The target is a U-box domain-containing protein from Emiliania huxleyi, and the sequence used here may be just one domain of it. The binder is a nanobody, numbered sequentially along its chain rather than by an antibody scheme.

Target sequence: ERPTEHICPISLQRMIEPVIAADGRTYERTAIQEWFFRGRLDSPCTREQMPHRELVPNHALRVLIRDWAQ

Starting nanobody: QVQLVETGGGLVQAGGSLRLSCAASGSISSIQSVGWFRQAPGKEREFVATITGIGGMKYYADSVKGRFTISRDNGKNMVYLQMHSLKPEDTAIYYCAARIPNRRGPPGYEIYWGQGTQVTVSS

This is the structural model for those sequences.
């Protein structure tokens, strides 16, 4: 069973491009970008407002997700 | 413990409509996201639609956009998939899945799956 950490909190799918948002949580890039595009800046996980929209690639997690042993 | 139960599957003619329901029960604190996946014979299970707990944002697979609508009722713990313009390629077992916070044990989330409901679209 794939770790829950590999699954996007928004899209409920395995992440291909995991990114870290200002709430400290990792999301699929396209899912959190859509969240911001629709005018939301609150955390999808906590409802607290995020201080910014910057997204940072989670390279370590991307490798773990890609290399997951079946 | 959380249970998800899908209902509303059945046989329908191409072009027809169906509404699937997913009832969540048990020790539920909140639902972070919930959605529908489907699996046709001989294929991998694929994403259909999700809706977020916070904000109610809806996400769809390209293959169903414009034909399927995911929603939640105001009573909570019920999620629906309204399907229109059904095609034979929509034939599959449809599964409900939800990401829900752990109540016990390490901080984090668990993903729960229903047992599925069959949708068959005949030509």
């Amino acid at each position: 069973e794939r770790p829950t950490e590999h699954i996007c909190p928004i899209s409920l799918q395995r992440m291909i491009e995991p990114v870290i948002a200002a709430d400290g949580r990792t999301y699929e890039r396209t899912a959190i970008q859509e969240w911001f595009f629709r005018g939301r800046l609150d955390s999808p996980c906590t409802r607290e407002q995020m201080p910014h929209r910057e997204l940072v690639p989670n390279h370590a997690l991307r490798v773990l997700i890609r290399d997951w042993a079946q | 413990q959380v249970q998800l139960v899908e209902t509303g599957g059945g046989l329908v003619q191409a072009g027809g409509s169906l509404r699937l329901s997913c009832a969540a029960s048990g020790s539920i604190s909140s639902i972070q996201s919930v959605g529908w996946f489907r699996q046709a014979p001989g294929k991998e299970r694929e994403f259909v639609a999700t809706i977020t707990g916070i904000g109610g944002m809806k996400y769809y697979a390209d293959s169903v956009k414009g034909r399927f609508t995911i929603s939640r009722d105001n009573g909570k713990n019920m999620v629906y998939l309204q399907m229109h313009s059904l095609k034979p390629e929509d034939t599959a077992i449809y599964y409900c899945a939800a990401r829900i916070p752990n109540r016990r044990g390490p901080p984090g989330y668990e993903i729960y799956w229903g047992q599925g409901t069959q949708v068959t679209v005949s030509s």

The site centers on a largely nonpolar target loop running from I7 to Q13, together with the helix carrying W35 and a second loop around P44 to R47. The starting nanobody meets it with all three CDRs and with framework residues F37 and F47. All structures and effects here come from comparing computer predictions of the interface, and none is measured. Each mutant is made from the current lead, the best design so far, and judged against it.

What does R99->S do in CDR3? The arginine lies against the target's P9 and L12. The mutation is predicted to strengthen binding and becomes the current lead. Serine keeps touching P9 and hydrogen bonds to its backbone. The pose shifts: binder S33 and T50 gain backbone partners at target I10 and S11, while binder T52 loses its contacts. A smaller residue probably lets the nanobody settle against the loop's main chain.

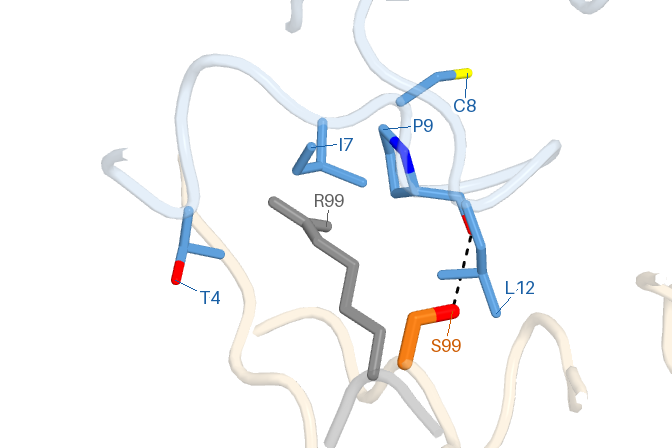
R99->S beside target T4, I7, P9 and L12, with the old side chain gray, the new one orange and target residues blue. Only one of the repeated predictions is pictured each time, with dashes for its possible hydrogen bonds; the text counts only contacts that most of the models share.

How about G35->P, at the end of CDR1? This glycine only grazes the target's L12. The mutant is far less likely to bind, by the model, which cannot place it reliably. So faint a contact explains little, but proline restricts the backbone and removes its NH, which may disturb the nanobody's own fold.

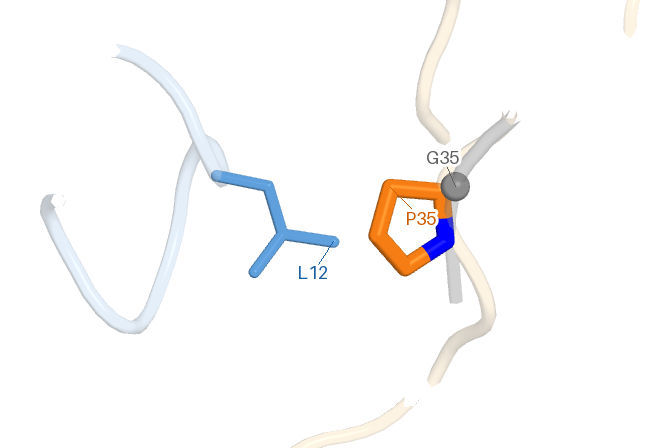
G35->P near target L12, laid onto the earlier design's pose.

What happens with I111->E? This CDR3 isoleucine rests on the target's T4 and I7. Predicted binding weakens greatly, and no trustworthy pose emerges. The likely cost is putting a charged group, which prefers water, against a mostly nonpolar patch.

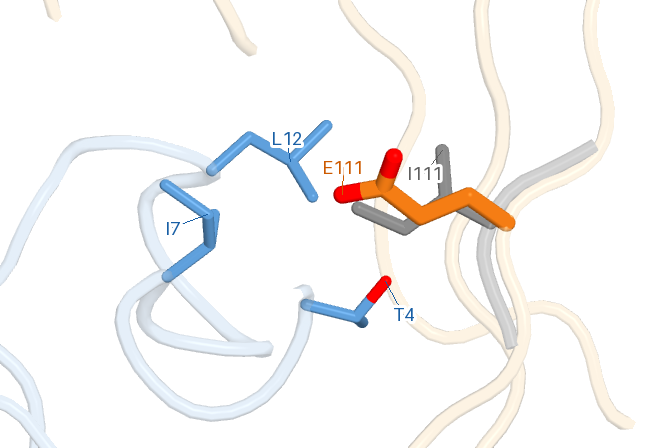
I111->E near target T4, I7 and L12, laid onto the earlier design's pose.

And Y109->F, also in CDR3? The tyrosine hydrogen bonds to the backbone of target T4 and I7 and lies against T4 and P9. Removing its hydroxyl makes binding more likely, by the model, and the mutation is carried forward. Phenylalanine contacts T4, I7 and P9 without those bonds, so the ring seems to be the useful part. Elsewhere, binder Q32 gains a hydrogen bond to target R47, and binder R103 is no longer close to that like charge, either of which may contribute.

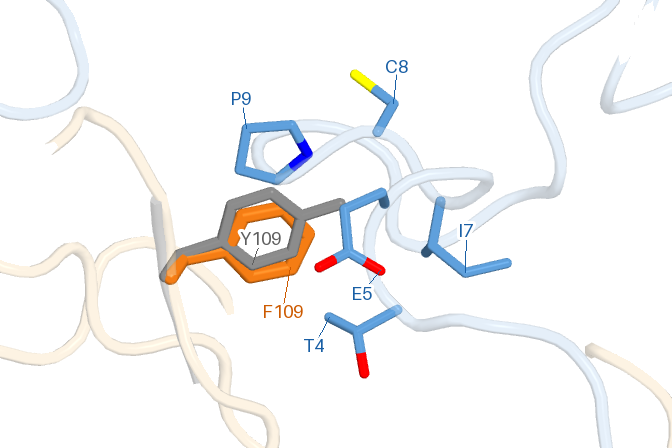
Y109->F with target T4, E5, I7, C8 and P9.

What comes of S33->E in CDR1? The serine hydrogen bonds to the backbone of target P9 and I10 and touches L12. This is predicted to weaken binding severely, leaving the model unsure where the nanobody sits. Glutamate is longer and cannot donate a hydrogen bond from its charged side chain, so it probably crowds the loop and faces carbonyl oxygens it cannot satisfy.

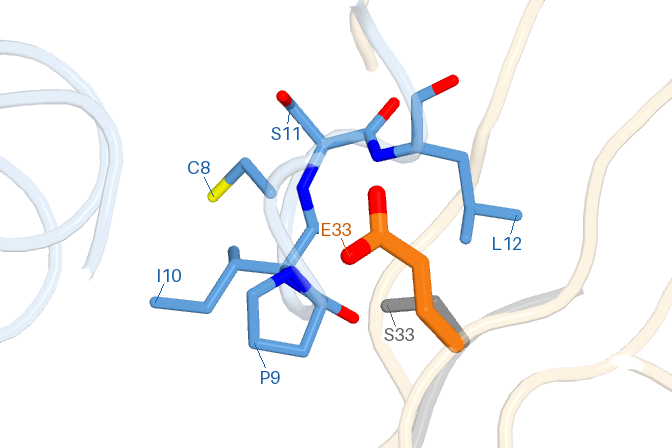
S33->E by target residues C8 to L12, laid onto the earlier design's pose.

How does I54->P/S99->F/P101->G/F109->L fare? In the lead, I54 contacts target W35, R40 and R47, S99 bonds to the P9 backbone, P101 touches C45, and F109 covers T4, I7 and P9. By the model, the combination is much less likely to bind. P54 loses R40, F99 trades its hydrogen bond for contact with L12, G101 hardly reaches C45, and L109 keeps only P9. Binder S33 also loses its bonds to the loop. A loosened hold there is a plausible cause, though no single mutation can be blamed.

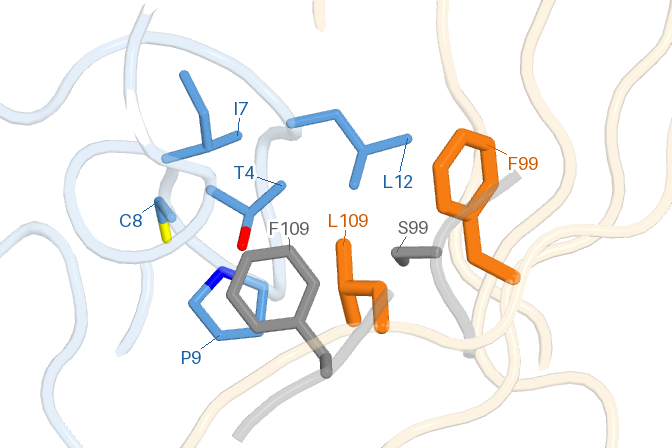
F109->L and S99->F with target T4, I7, P9 and L12.

What about I54->Q alone? This CDR2 isoleucine lies among the target's W35, R40 and R47. Predicted binding is about the same, so the lead stays. Glutamine keeps W35 and hydrogen bonds to R40, but loses R47, as does binder Q32. Gains and losses may cancel at a spot that accepts either polar or nonpolar chemistry.

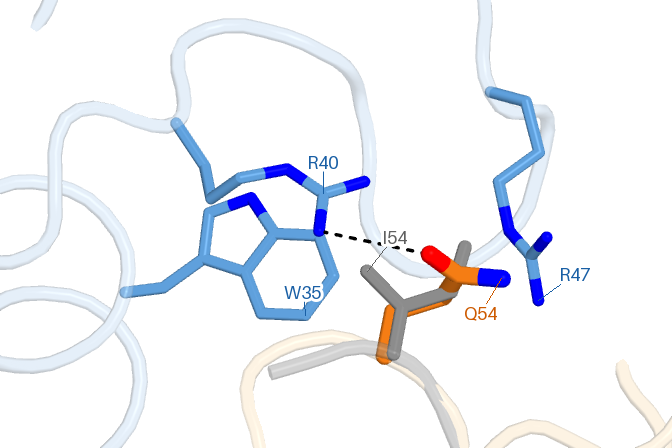
I54->Q with target W35, R40 and R47.

What follows from P107->R in CDR3? The proline rests against the target's R25. The mutant is about as likely to bind, by the model, and is not kept. Arginine reaches target T4 and forms a salt bridge with E5, while several contacts elsewhere rearrange. A salt bridge at the rim may add little because water already serves both charges well.

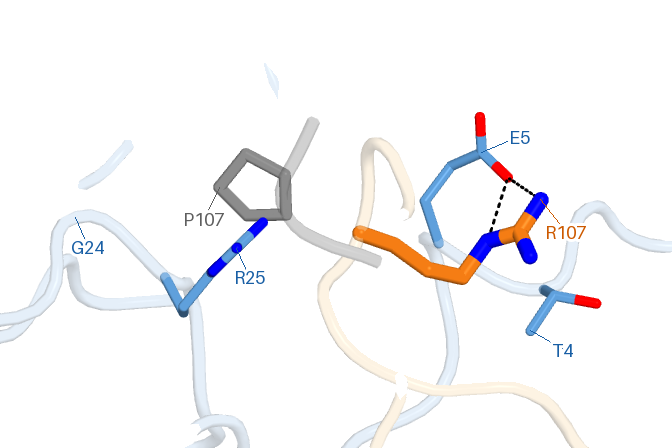
P107->R with target T4, E5, G24 and R25.

What is the effect of Q32->I in CDR1? Glutamine touches the target's P44 and hydrogen bonds to R47. Isoleucine is predicted to strengthen binding and joins the lead. It gives up the hydrogen bond but nestles against P9, I10, P44 and C45, spanning both target loops. These residues form a nonpolar surface that likely suits a branched hydrocarbon better than an amide.

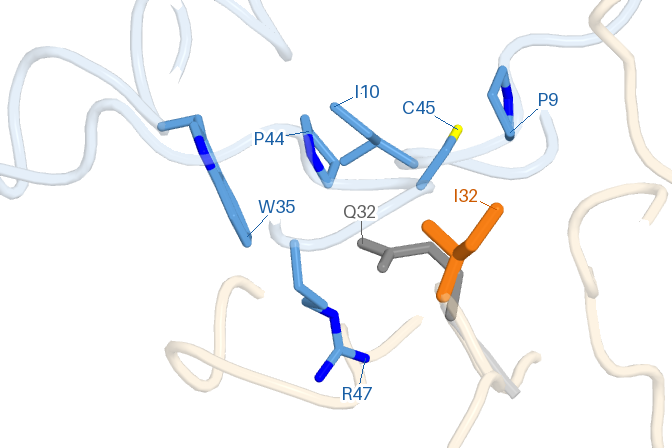
Q32->I with target P9, I10, W35, P44, C45 and R47.

How does S30->N/I54->A/P101->R/P107->L turn out? S30 has no stable target contact, I54 meets target W35, R40 and R47, P101 touches C45, and P107 touches R25. This mutant is more likely to bind, by the model, and all four mutations are carried forward. N30 and the binder's S29 backbone now hydrogen bond to target R47. R101 bonds to the P44 backbone and lies along C45 and R47, despite the like charge. L107 contacts T4 and E5, while A54 merely brushes R40. A better grip on the second loop may explain the gain, but the credit cannot be divided.

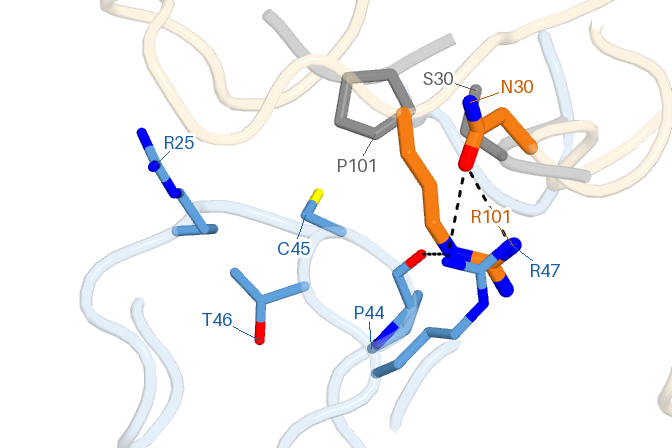
P101->R and S30->N with target R25 and P44 to R47.

Where does T50->N lead? This CDR2 threonine bonds to the backbone of target S11 and touches S11 and L12. The model sees essentially no change in binding, and threonine stays. Asparagine keeps both neighbors and bonds to the I10 backbone instead. Either small polar residue seems able to find a partner along this loop.

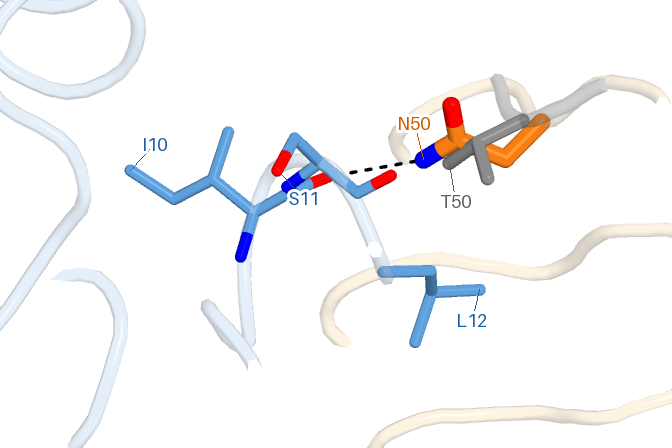
T50->N with target I10, S11 and L12.

What does R103->N do in CDR3? The arginine touches target T46, forms a salt bridge with E48, and bonds to R25 through its own backbone. Predicted binding holds roughly level, and the lead is unchanged. Asparagine retains only a glancing contact with R25, which suggests that these interactions contribute little overall.

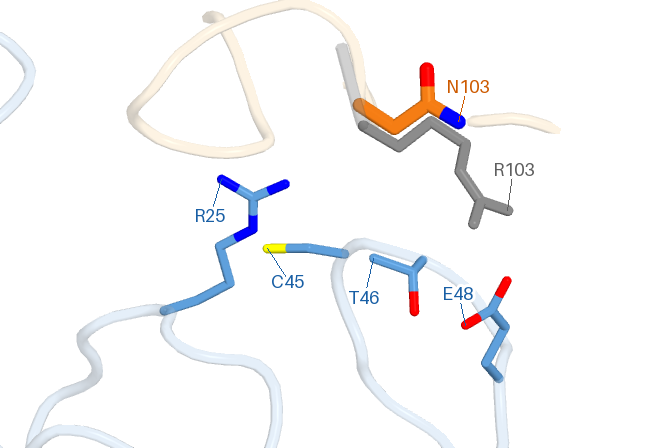
R103->N with target R25, C45, T46 and E48.

And R101->W, nearby? This arginine bonds to the target's P44 backbone and runs beside C45 and R47. The mutation is predicted to weaken binding and is dropped. Tryptophan bonds to the C45 backbone and contacts C45 and T46, but binder S29 and N30 lose their bonds to R47. The rigid ring may disrupt an arrangement that flexible arginine allows, outweighing any relief from charge repulsion.

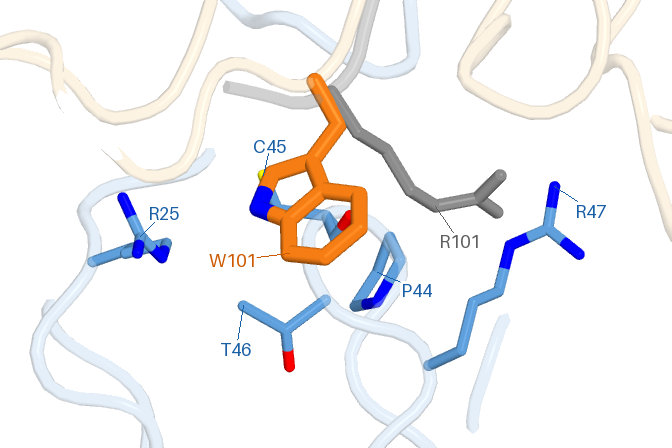
R101->W with target R25 and P44 to R47.

How about G56->D in CDR2? The glycine just skims the target's R38. By the model, the mutant is no more or less likely to bind, so glycine remains. Aspartate forms a salt bridge with target R40, contacts R38 and bonds to it through the backbone, while binder M57 loses target A31. The new charge pairing may simply repay the cost of shedding water.

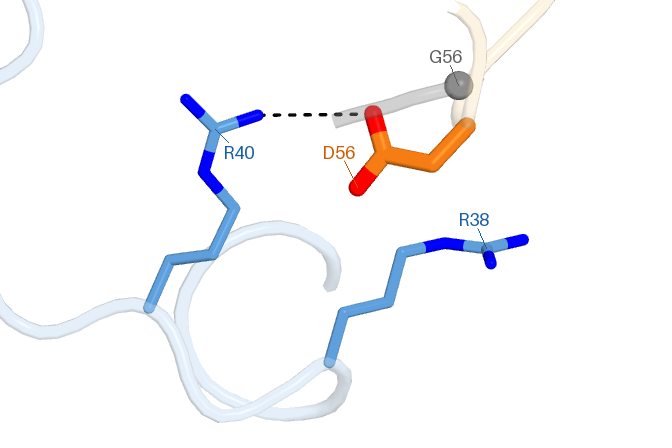
G56->D with target R38 and R40.

What happens with G105->N? This CDR3 glycine's backbone hydrogen bonds to the target's R25. Binding is predicted to stay much as it was, and the mutation is not adopted. Asparagine scarcely meets R25, and binder R103 loses its bond to that residue too. These bonds therefore appear dispensable.

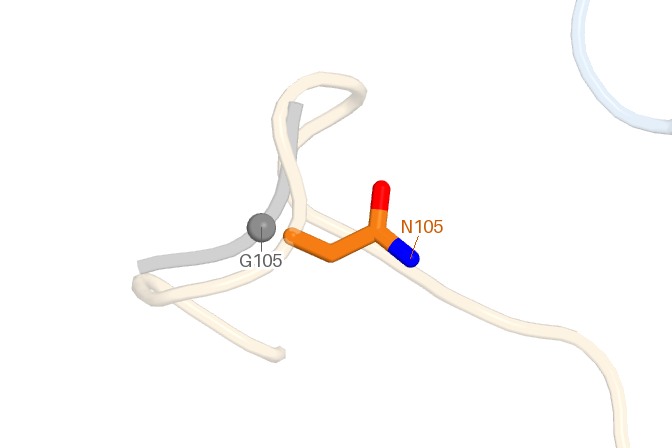
A close-up of G105->N, with no target residue near enough to be drawn.

What comes of A97->P at the base of CDR3? Alanine has only a faint contact with the target's L12. The predicted effect on binding is negligible, and the lead stands. Proline makes the same faint contact, and the backbone here apparently accommodates its ring.

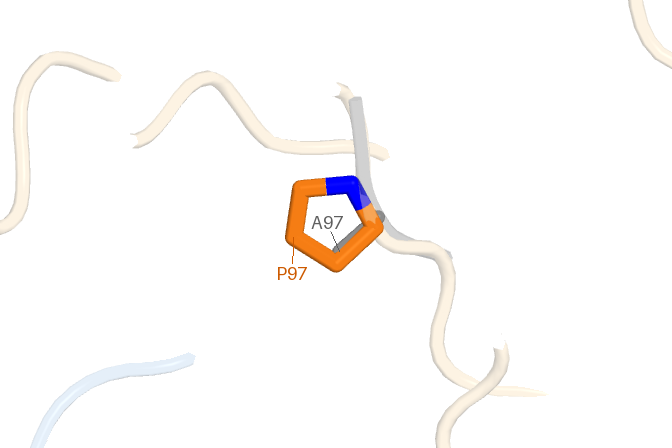
A close-up of A97->P, with no target residue near enough to be drawn.

What about S99->D? The serine touches the target's P9 and bonds to its backbone. Aspartate makes binding far less likely, by the model, and yields no dependable pose. Although fairly small, it cannot replace the hydroxyl as a donor and would probably bury a negative charge beside a carbonyl. Given the earlier arginine and phenylalanine, this position seems to favor a small, neutral donor.

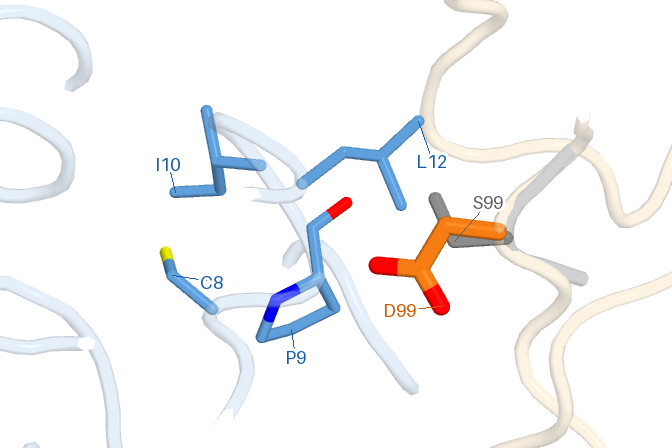
S99->D by target C8, P9, I10 and L12, laid onto the earlier design's pose.

How does I111->L fare? In the current lead, isoleucine contacts target T4, I7 and L12. The swap leaves predicted binding about even and is not kept. Leucine holds only T4 of those neighbors. Set beside the glutamate mutant, this suggests that nonpolar character matters more here than exact shape.

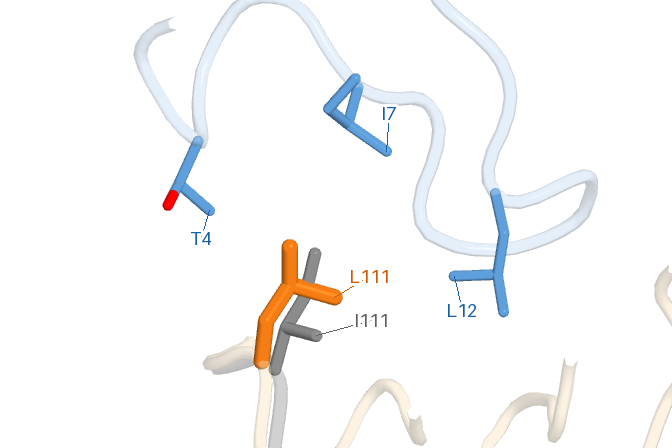
I111->L with target T4, I7 and L12.

What does S33->V do? The serine still bonds to the backbone of target P9 and I10 and touches L12. Valine is predicted to weaken binding, so serine stays. It contacts I10 and L12 but cannot make those bonds. Binder T50 also loses target S11, and binder I32 loses P9. As with glutamate, the likely problem is a bulkier side chain without a donor.

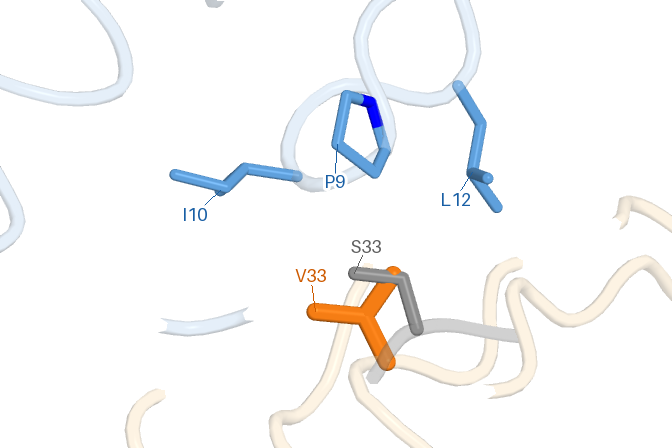
S33->V with target P9, I10 and L12.

The best design overall carries S30->N/Q32->I/I54->A/R99->S/P101->R/P107->L/Y109->F. It has a confidently modelled interface and is far more likely to bind than the starting nanobody, by the model.

Final nanobody: QVQLVETGGGLVQAGGSLRLSCAASGSISNIISVGWFRQAPGKEREFVATITGAGGMKYYADSVKGRFTISRDNGKNMVYLQMHSLKPEDTAIYYCAASIRNRRGPLGFEIYWGQGTQVTVSS

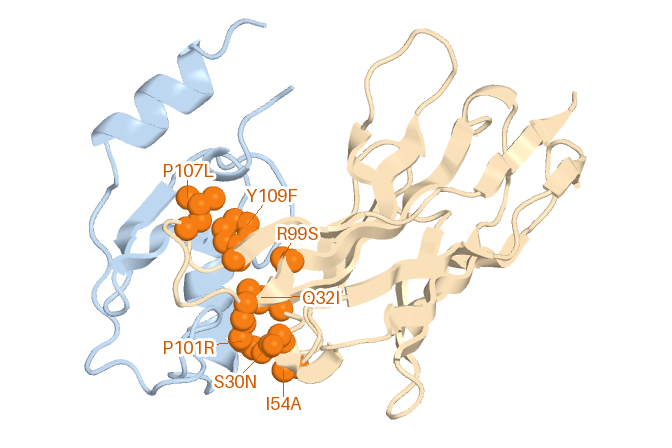
The final complex, with the target pale blue, the binder pale orange and side chains that differ from the start as orange spheres.

What does this target want from a binder? The predictions favor small, neutral hydrogen bond donors facing the backbone of its P9 to S11 stretch: serine at binder positions 33 and 99, and threonine or asparagine at 50. Around them they favor nonpolar side chains, with isoleucine at 32 spanning target P9 and P44, phenylalanine at 109 over T4 and P9, and isoleucine or leucine at 111. Binder F37, F47, M57 and Y59 also line the interface but are untested.

At the target's second loop, arginine is preferred to tryptophan at binder position 101, and N30 bonds to target R47, though its own contribution is not isolated. Binder positions 54, 56, 97, 103, 105 and 107 tolerate the single substitutions tried, and new salt bridges at the rim bring no clear predicted gain. The changes to avoid are acidic residues at binder positions 33, 99 and 111, loss of the small donor at 33 or 99, and proline at 35.